Biochemist: The target is the bacterial phosphate import ATP-binding protein PstB 3.

Target sequence: MNDDQPFCYRVQNLTKAYGSRQVLQLDALDIRPGEIFALVGPSGSGKSTLLRLLNFLEPPTSGAITFQDATVDAGRPAPLALRRRVTTVAQRPILLNRSVWANVQFGLQLRGSRDREGTVAAALAEVGLAHLARQAARTLSGGEAQRVALARAMVIAPDVLLLDEPTANLDPYNVGVIEETVRRLNRQRAMTVVLVTHNVFQARRLAHRIGLLLDGRLIEIAATEDFFANPQDPRTGAFVRGEMVY

Starting minibinder: MKDPWSVLNLFEFMIKTGEGSKEDLKEVYKELKKRIKDYEDKGDEDIDDMSPEELKKFIKDLYKKHIKFLKE

Predicted structure:
């Protein structure tokens, strides 16, 4: 669609089915380098499936995803080196039965990084957890565990960060810490971020553009303020007013 | 979508980075299976676009595909 714009991801004529059940049908989606793009929509709209495709965890049924300079489709799976450029922070992260420090350090142990301790310490400080570095991960609150997972993702320096409901069921303090960390990653590292959230106000606070996904189709993509102030599709208008949640 | 990426969180991290031991990956895989079983037992159809059986197959296939690339 926007051939004159640079892209991080370009999705073209993409479908995904499980057996006879088609869960996605996307004609086009571009995600720009250095952008925070939010994907919103109700449960069952295909958001999780789209994230797995963007994360190259499974192939599309048809169509293609071009990521940076490589194209992935059903016949051309993503090589490991490409998949390593993208990482996800999930709603309910799994942490190893180790200390906070060990969980954050985990991705650096085998890479020969020279300043592992400085890198881990900086990441923990950025998410406000330096004081818990030696604590066992299993004793953490959900908000603390989420911040550890974010720090773990940060230390490996991916090109793209996928956030799947990263603050769902968290208190306002933890929401604030996570959102500010995401803003800093985006502003200071030009990190490309894809945010999946049901919280439209979070999308408004963080995203440069928002896309509405319904029944496996992208209904509307717009700059954040236009998404709210001047929705083009009646379903977008209803969604931002909370009407479609019924 | 209560937690569509929890199945893949740390598991994916290990697969994508190549970090960790085979024993670490086995530990995470065991936890993923437990979480899928918990979702299945609750009968919540809105967990993910995949059914519980599809999720089980998906993580098993990822595990089999990638365990051979990790160090002992």
């Amino acid at each position: 669609m926007n051939d004159d714009q640079p892209f991080c991801y370009r999705v073209q004529n993409l479908t995904k089915a499980y057996g006879s059940r088609q869960v996605l049908q996307l004609d086009a989606l571009d995600i720009r380098p250095g952008e925070i793009f939010a994907l919103v929509g109700p449960s069952g709209s295909g958001k999780s499936t789209l994230l797995r495709l963007l994360n190259f965890l499974e192939p599309p049924t048809s169509g293609a995803i071009t990521f940076q300079d490589a194209t992935v489709d059903a016949g051309r799976p993503a090589p490991l080196a490409l998949r390593r450029r993208v990482t996800t922070v999930a709603q309910r992260p799994i942490l190893l039965n180790r200390s906070v420090w060990a969980n954050v350090q985990f991705g650096l142990q085998l890479r020969g990084s020279r300043d592992r301790e400085g890198t881990v310490a900086a990441a923990l400080a950025e998410v406000g957890l330096a004081h818990l570095a030696r604590q066992a991960a299993r004793t953490l609150s959900g908000g603390e565990a989420q911040r550890v997972a974010l720090a773990r993702a940060m230390v490996i320096a991916p090109d793209v960060l996928l956030l799947d409901e990263p603050t769902a069921n968290l208190d306002p303090y933890n929401v604030g810490v996570i959102e500010e960390t995401v803003r800093r990653l985006n502003r200071q590292r030009a990190m490309t971020v894809v945010l999946v959230t049901h919280n439209v106000f979070q999308a408004r606070r963080l995203a440069h553009r928002i896309g509405l996904l319904l029944d496996g189709r992208l209904i509307e993509i717009a700059a954040t303020e236009d998404f709210f102030a001047n929705p083009q599709d009646p379903r977008t208008g209803a969604f931002v007013r909370g009407e479609m949640v019924y | 979508m209560k937690d569509p990426w929890s199945v893949l969180n740390l598991f994916e991290f290990m697969i994508k980075t190549g970090e960790g031991s085979k024993e670490d990956l086995k530990e995470v895989y065991k936890e993923l299976k437990k979480r899928i079983k918990d979702y299945e037992d609750k009968g919540d159809e809105d967990i993910d676009d995949m059914s519980p059986e599809e999720l089980k197959k998906f993580i098993k296939d990822l595990y089999k595909k990638h365990i051979k690339f990790l160090k002992e």

Structural biologist: All structures and binding effects here are computed, with none tested experimentally.

Biochemist: What do the binder swaps Trp5Arg, in helix 1, and Gly20Tyr, in the following loop, do?

Structural biologist: They are predicted to be tolerated, with no real change, so the starting design stays. Position 5 trades packing against target Arg52 for a hydrogen bond to target Ser48 and a salt bridge to Asp164. Position 20 still only grazes the target, and contacts lost along helix 1 may offset any gain.

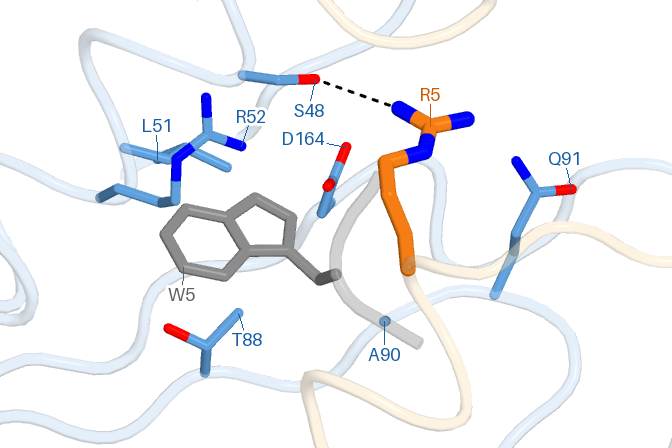
Trp5Arg near target Ser48, Arg52 and Asp164, with the old side chain gray, the new one orange and target residues blue. Only one of the repeated predictions is pictured each time, with dashes for its possible hydrogen bonds; a bond that most other predictions lack is treated as absent in the text.

Biochemist: What about Thr17Glu in helix 1 with Asp24Met in helix 2?

Structural biologist: That variant is predicted to bind worse. It has no reliable placement, but losing Asp24's salt bridge to target Arg98 is a plausible cost. Thr17's backbone hydrogen bond to target Arg84 might also be disturbed.

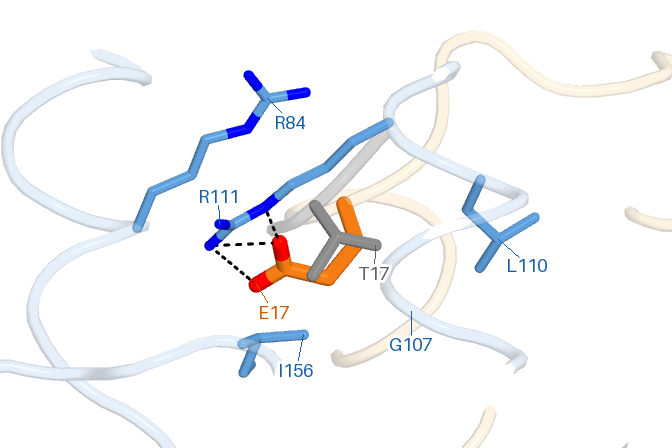
Thr17Glu beside target Arg84, Gly107 and Leu110.

Biochemist: And Tyr39Phe alone, in helix 2?

Structural biologist: The calculation favors it, making this the best design so far. Neither ring touches the target steadily, and some helix 1 contacts disappear, so the contacts don't explain the gain.

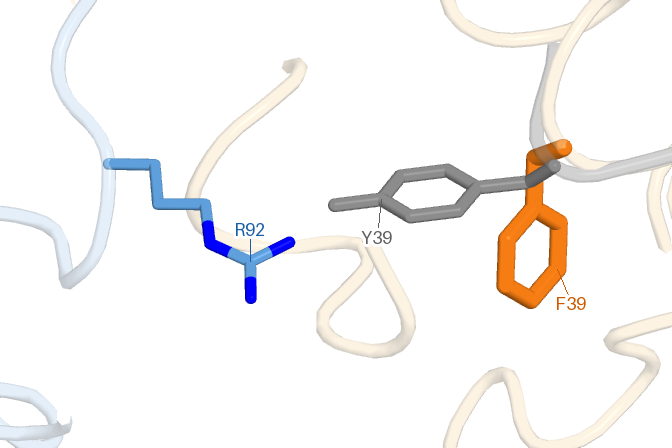
Tyr39Phe with target Arg92.

Biochemist: Suppose that design takes Glu12Lys and Thr17Ile in helix 1, plus the loop swap Asp48Ala?

Structural biologist: Predicted binding becomes far weaker. Beforehand, Glu12 hydrogen-bonds to target Asn55, Thr17 rests against target Gly107 and Leu110, and Asp48 hydrogen-bonds to target Ser48. The new arrangement is uncertain, but removing acids and adding lysine may suit this arginine-rich surface poorly.

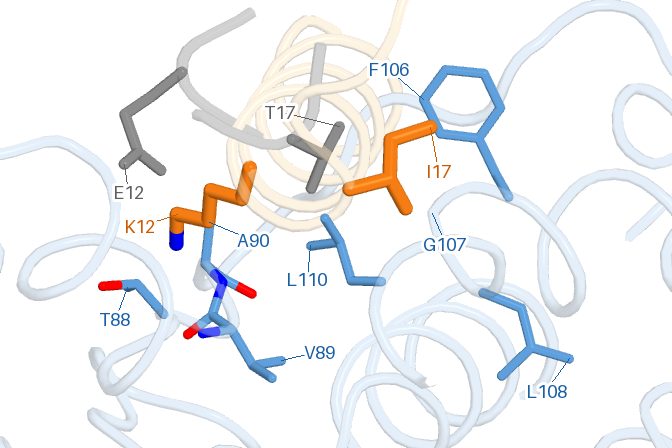
Thr17Ile and Glu12Lys laid onto the earlier design's pose, with target Thr88, Gly107 and Leu110.

Biochemist: How do Val7Met, Phe13Ile and Lys16Gln fare in helix 1?

Structural biologist: They are predicted to be severely damaging, and no dependable complex emerges. Val7 only brushes the target, whereas Phe13 nestles among target Phe106, Gly107, Arg152 and Ile156, and Lys16 hydrogen-bonds to target Asn55 and the Val86 backbone. Losing the ring or the amine could be responsible.

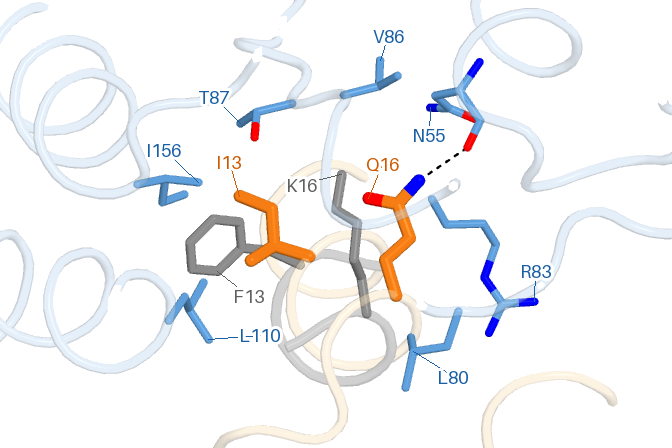
Lys16Gln and Phe13Ile among target Asn55, Val86 and Ile156.

Biochemist: What happens with Gly18Ser, just past helix 1?

Structural biologist: It is strongly disfavored by the calculation. Gly18 has no steady target contact and the variant's placement is unclear, so contacts offer no explanation. Perhaps the loop needs a backbone shape that glycine adopts more easily.

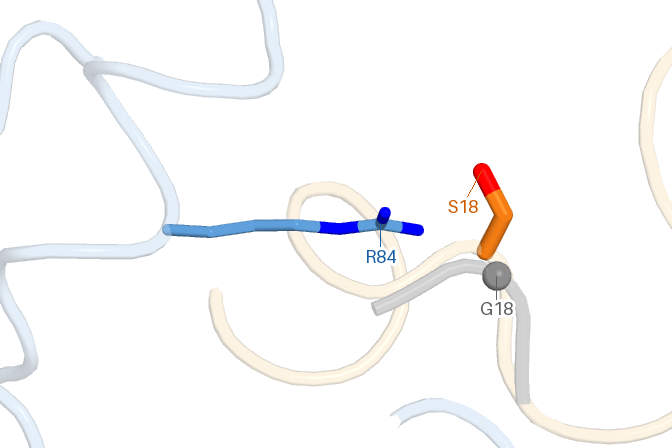
Gly18Ser with target Arg84.

Biochemist: And Ser6Ala, Leu10Asn and Met14Leu, along helix 1?

Structural biologist: This variant is predicted to bind much worse. In the best design so far, Ser6 hydrogen-bonds to the target's Arg92 backbone, while Leu10 and Met14 meet target Ile94 and Phe106, respectively. The new contacts are unresolved, though polar asparagine seems ill suited to that hydrophobic patch.

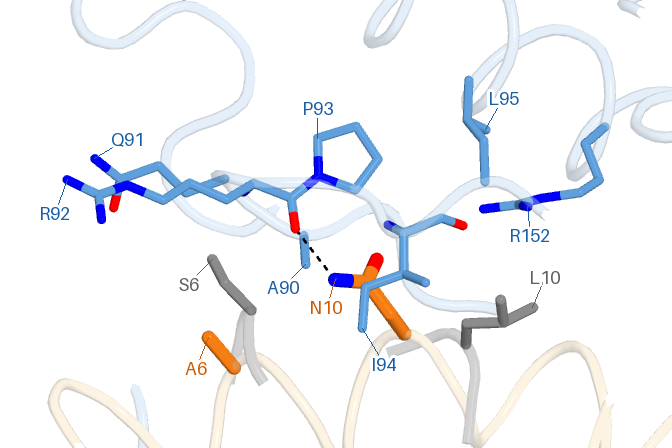
Leu10Asn and Ser6Ala near target Arg92 and Ile94.

Biochemist: What about Trp5Met, the loop swap Glu19Gly, and Phe58Asp in helix 3?

Structural biologist: Together they are predicted to be advantageous, and all carry forward. Met5 keeps the contact with target Arg52, Gly19 gives up most packing around target Phe106 and Gln109, and Asp58 loses target Leu57 and Glu58. Binder Ser6, Phe13 and Met14 gain contacts with target Ile94, Thr87 and Leu96, respectively, so helix 1 may settle better.

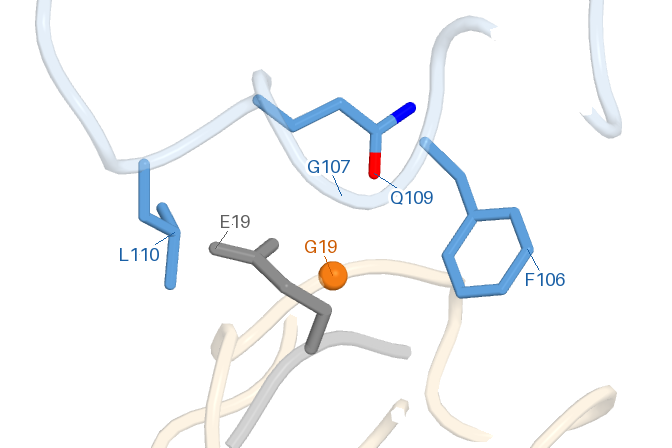
Glu19Gly beside target Phe106, Gly107 and Gln109.

Biochemist: From there, what do Gly20Ala and Asp58Met do?

Structural biologist: The variant is predicted to bind more tightly and becomes the best design so far. Position 20 exchanges a backbone hydrogen bond to target Gln109 for contact with Phe106. Met58 restores packing against target Leu57 and Glu58, and binder Leu62 also reaches that leucine. Added nonpolar contact probably helps.

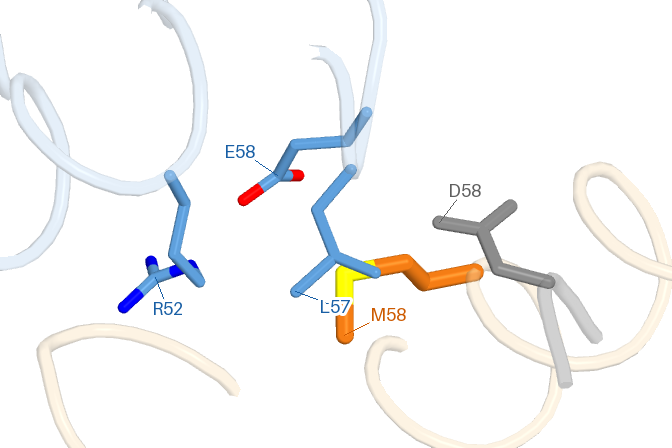
Asp58Met near target Leu57 and Glu58, with the old binder laid onto the new pose.

Biochemist: How does Ser6Ala fare with Asp48Glu?

Structural biologist: The calculation disfavors the pair. Ala6 still touches target Ile94 but loses the hydrogen bond to the target's Arg92 backbone. Glu48 keeps the salt bridge to target Arg52, yet loses a backbone hydrogen bond to target Thr49 and approaches target Asp164, which may repel it.

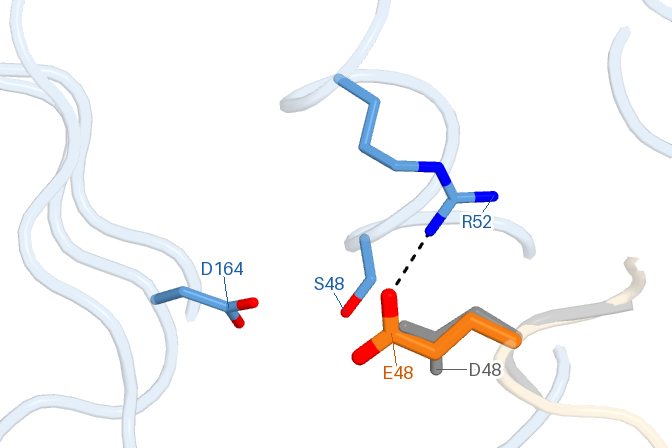
Asp48Glu with target Ser48, Arg52 and Asp164.

Biochemist: And Met5Phe, Leu10Trp and Asp24Glu?

Structural biologist: Much weaker binding is predicted. Phe5 adds contacts with target Leu51 and Asp164, and Trp10 with target Leu96, while Glu24 keeps the bridge to target Arg98 but leaves Leu96. Binder Ser6, Asn9 and Ala20 lose packing, suggesting that the bulky rings displace their neighbors.

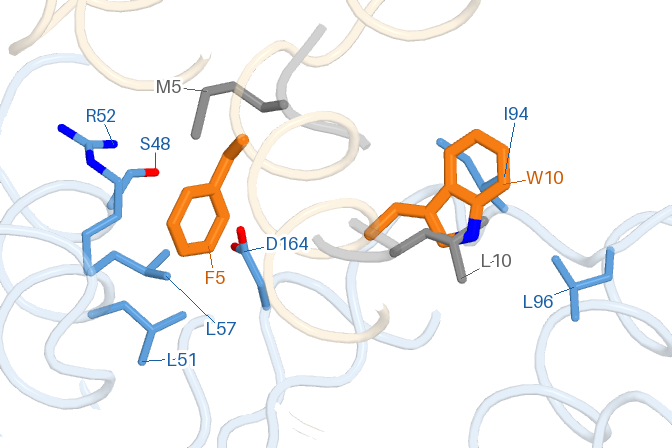
Leu10Trp and Met5Phe among target Leu51, Arg52, Ile94 and Leu96.

Biochemist: What does Leu10Phe do alongside Lys16Arg?

Structural biologist: That combination is predicted to be highly damaging. Phe10 extends beyond target Ile94 to Leu96 and Arg152, but binder Met14 and Asp24 lose touch with that leucine. Arg16 hydrogen-bonds to target Asn55 and nearby backbone, while bringing its charge close to target Arg83. Crowding, repulsion or both could outweigh the new contacts.

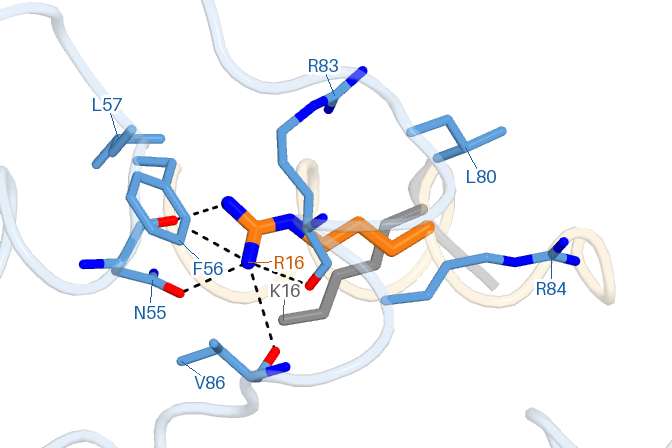
Lys16Arg near target Asn55, Arg83 and Val86.

Biochemist: What about Ser6Ala and Val7Phe with the loop swap Asp49Glu?

Structural biologist: This variant is predicted to bind better, so all three are kept. Ala6 again loses its hydrogen bond, but Phe7 lies against target Ile94, which valine only grazes. Glu49 leaves target Tyr18, reaches Gly46 and hydrogen-bonds to Thr49. Binder Glu12 and Lys16 also regain hydrogen bonds to target Asn55. Since Ser6Ala appears in disfavored variants too, it may simply be carried along.

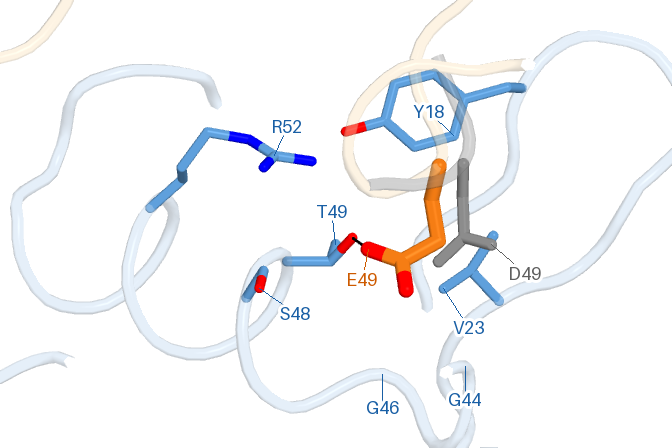
Asp49Glu among target Tyr18, Val23, Gly46 and Thr49.

Biochemist: And Lys16His with Met50Ala, in the loop before helix 3?

Structural biologist: Predicted binding is far worse, with no trustworthy placement. Histidine probably cannot match lysine's reach to target Asn55 and Val86, and alanine lacks the length that lets Met50 lean on target Tyr18 and Arg52. Either loss might dominate.

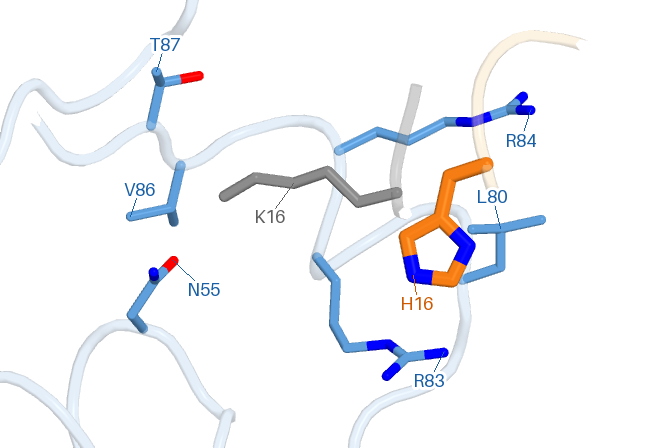
Lys16His beside target Asn55, Arg84 and Val86.

Biochemist: What follows from Glu12Asp and the loop swap Asp46Leu?

Structural biologist: They are favored by the calculation, and both stay. The shorter Asp12 preserves the hydrogen bond to target Asn55, the contact with Leu57 and the salt bridge to Arg83. Leu46 replaces a salt bridge to target Arg21 with packing, and binder Lys16 gains contact with target Arg83. A snugger fit is plausible, though neither swap is isolated.

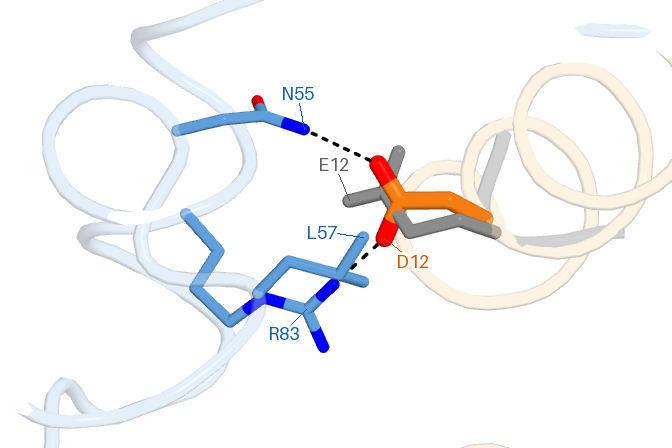
Glu12Asp with target Asn55, Leu57 and Arg83.

Biochemist: Which design is best overall?

Structural biologist: That last variant, which is predicted to bind far better than the start and has a confidently modeled interface. It carries Trp5Met, Ser6Ala, Val7Phe, Glu12Asp, Glu19Gly, Gly20Ala, Tyr39Phe, Asp46Leu, Asp49Glu and Phe58Met.

Its sequence is: MKDPMAFLNLFDFMIKTGGASKEDLKEVYKELKKRIKDFEDKGDELIDEMSPEELKKMIKDLYKKHIKFLKE

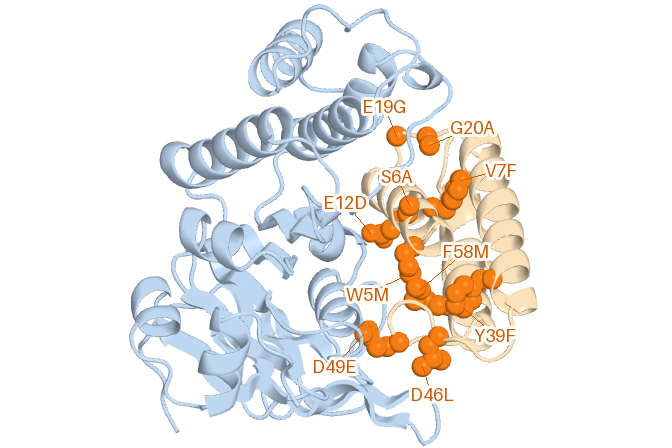
The final complex, with the target pale blue, the binder pale orange and side chains that differ from the start as orange spheres.

Biochemist: So what does this target want from a binder?

Structural biologist: The predictions favor a helix 1 with both hydrophobic and polar anchors, though grouped swaps leave individual roles inferred. Binder Phe7, Leu10 and Met14 cover target Ile94, Leu96 and Phe106, while the Phe13 ring sits by target Arg152 and Ile156. An acid at position 12 and lysine at 16 engage the target around Asn55 and Arg83.

Elsewhere, they favor glycine at 18, phenylalanine at 39, aspartate at 24 facing target Arg98, and glutamate at 49 reaching target Thr49. Methionine suits position 50, against target Tyr18 and Arg52, and position 58, against target Leu57. They argue against serine at 18 and against combinations that put large rings or asparagine at 10, replace Phe13 or Lys16, shorten Met50, or remove the acids at 12, 24 and 48.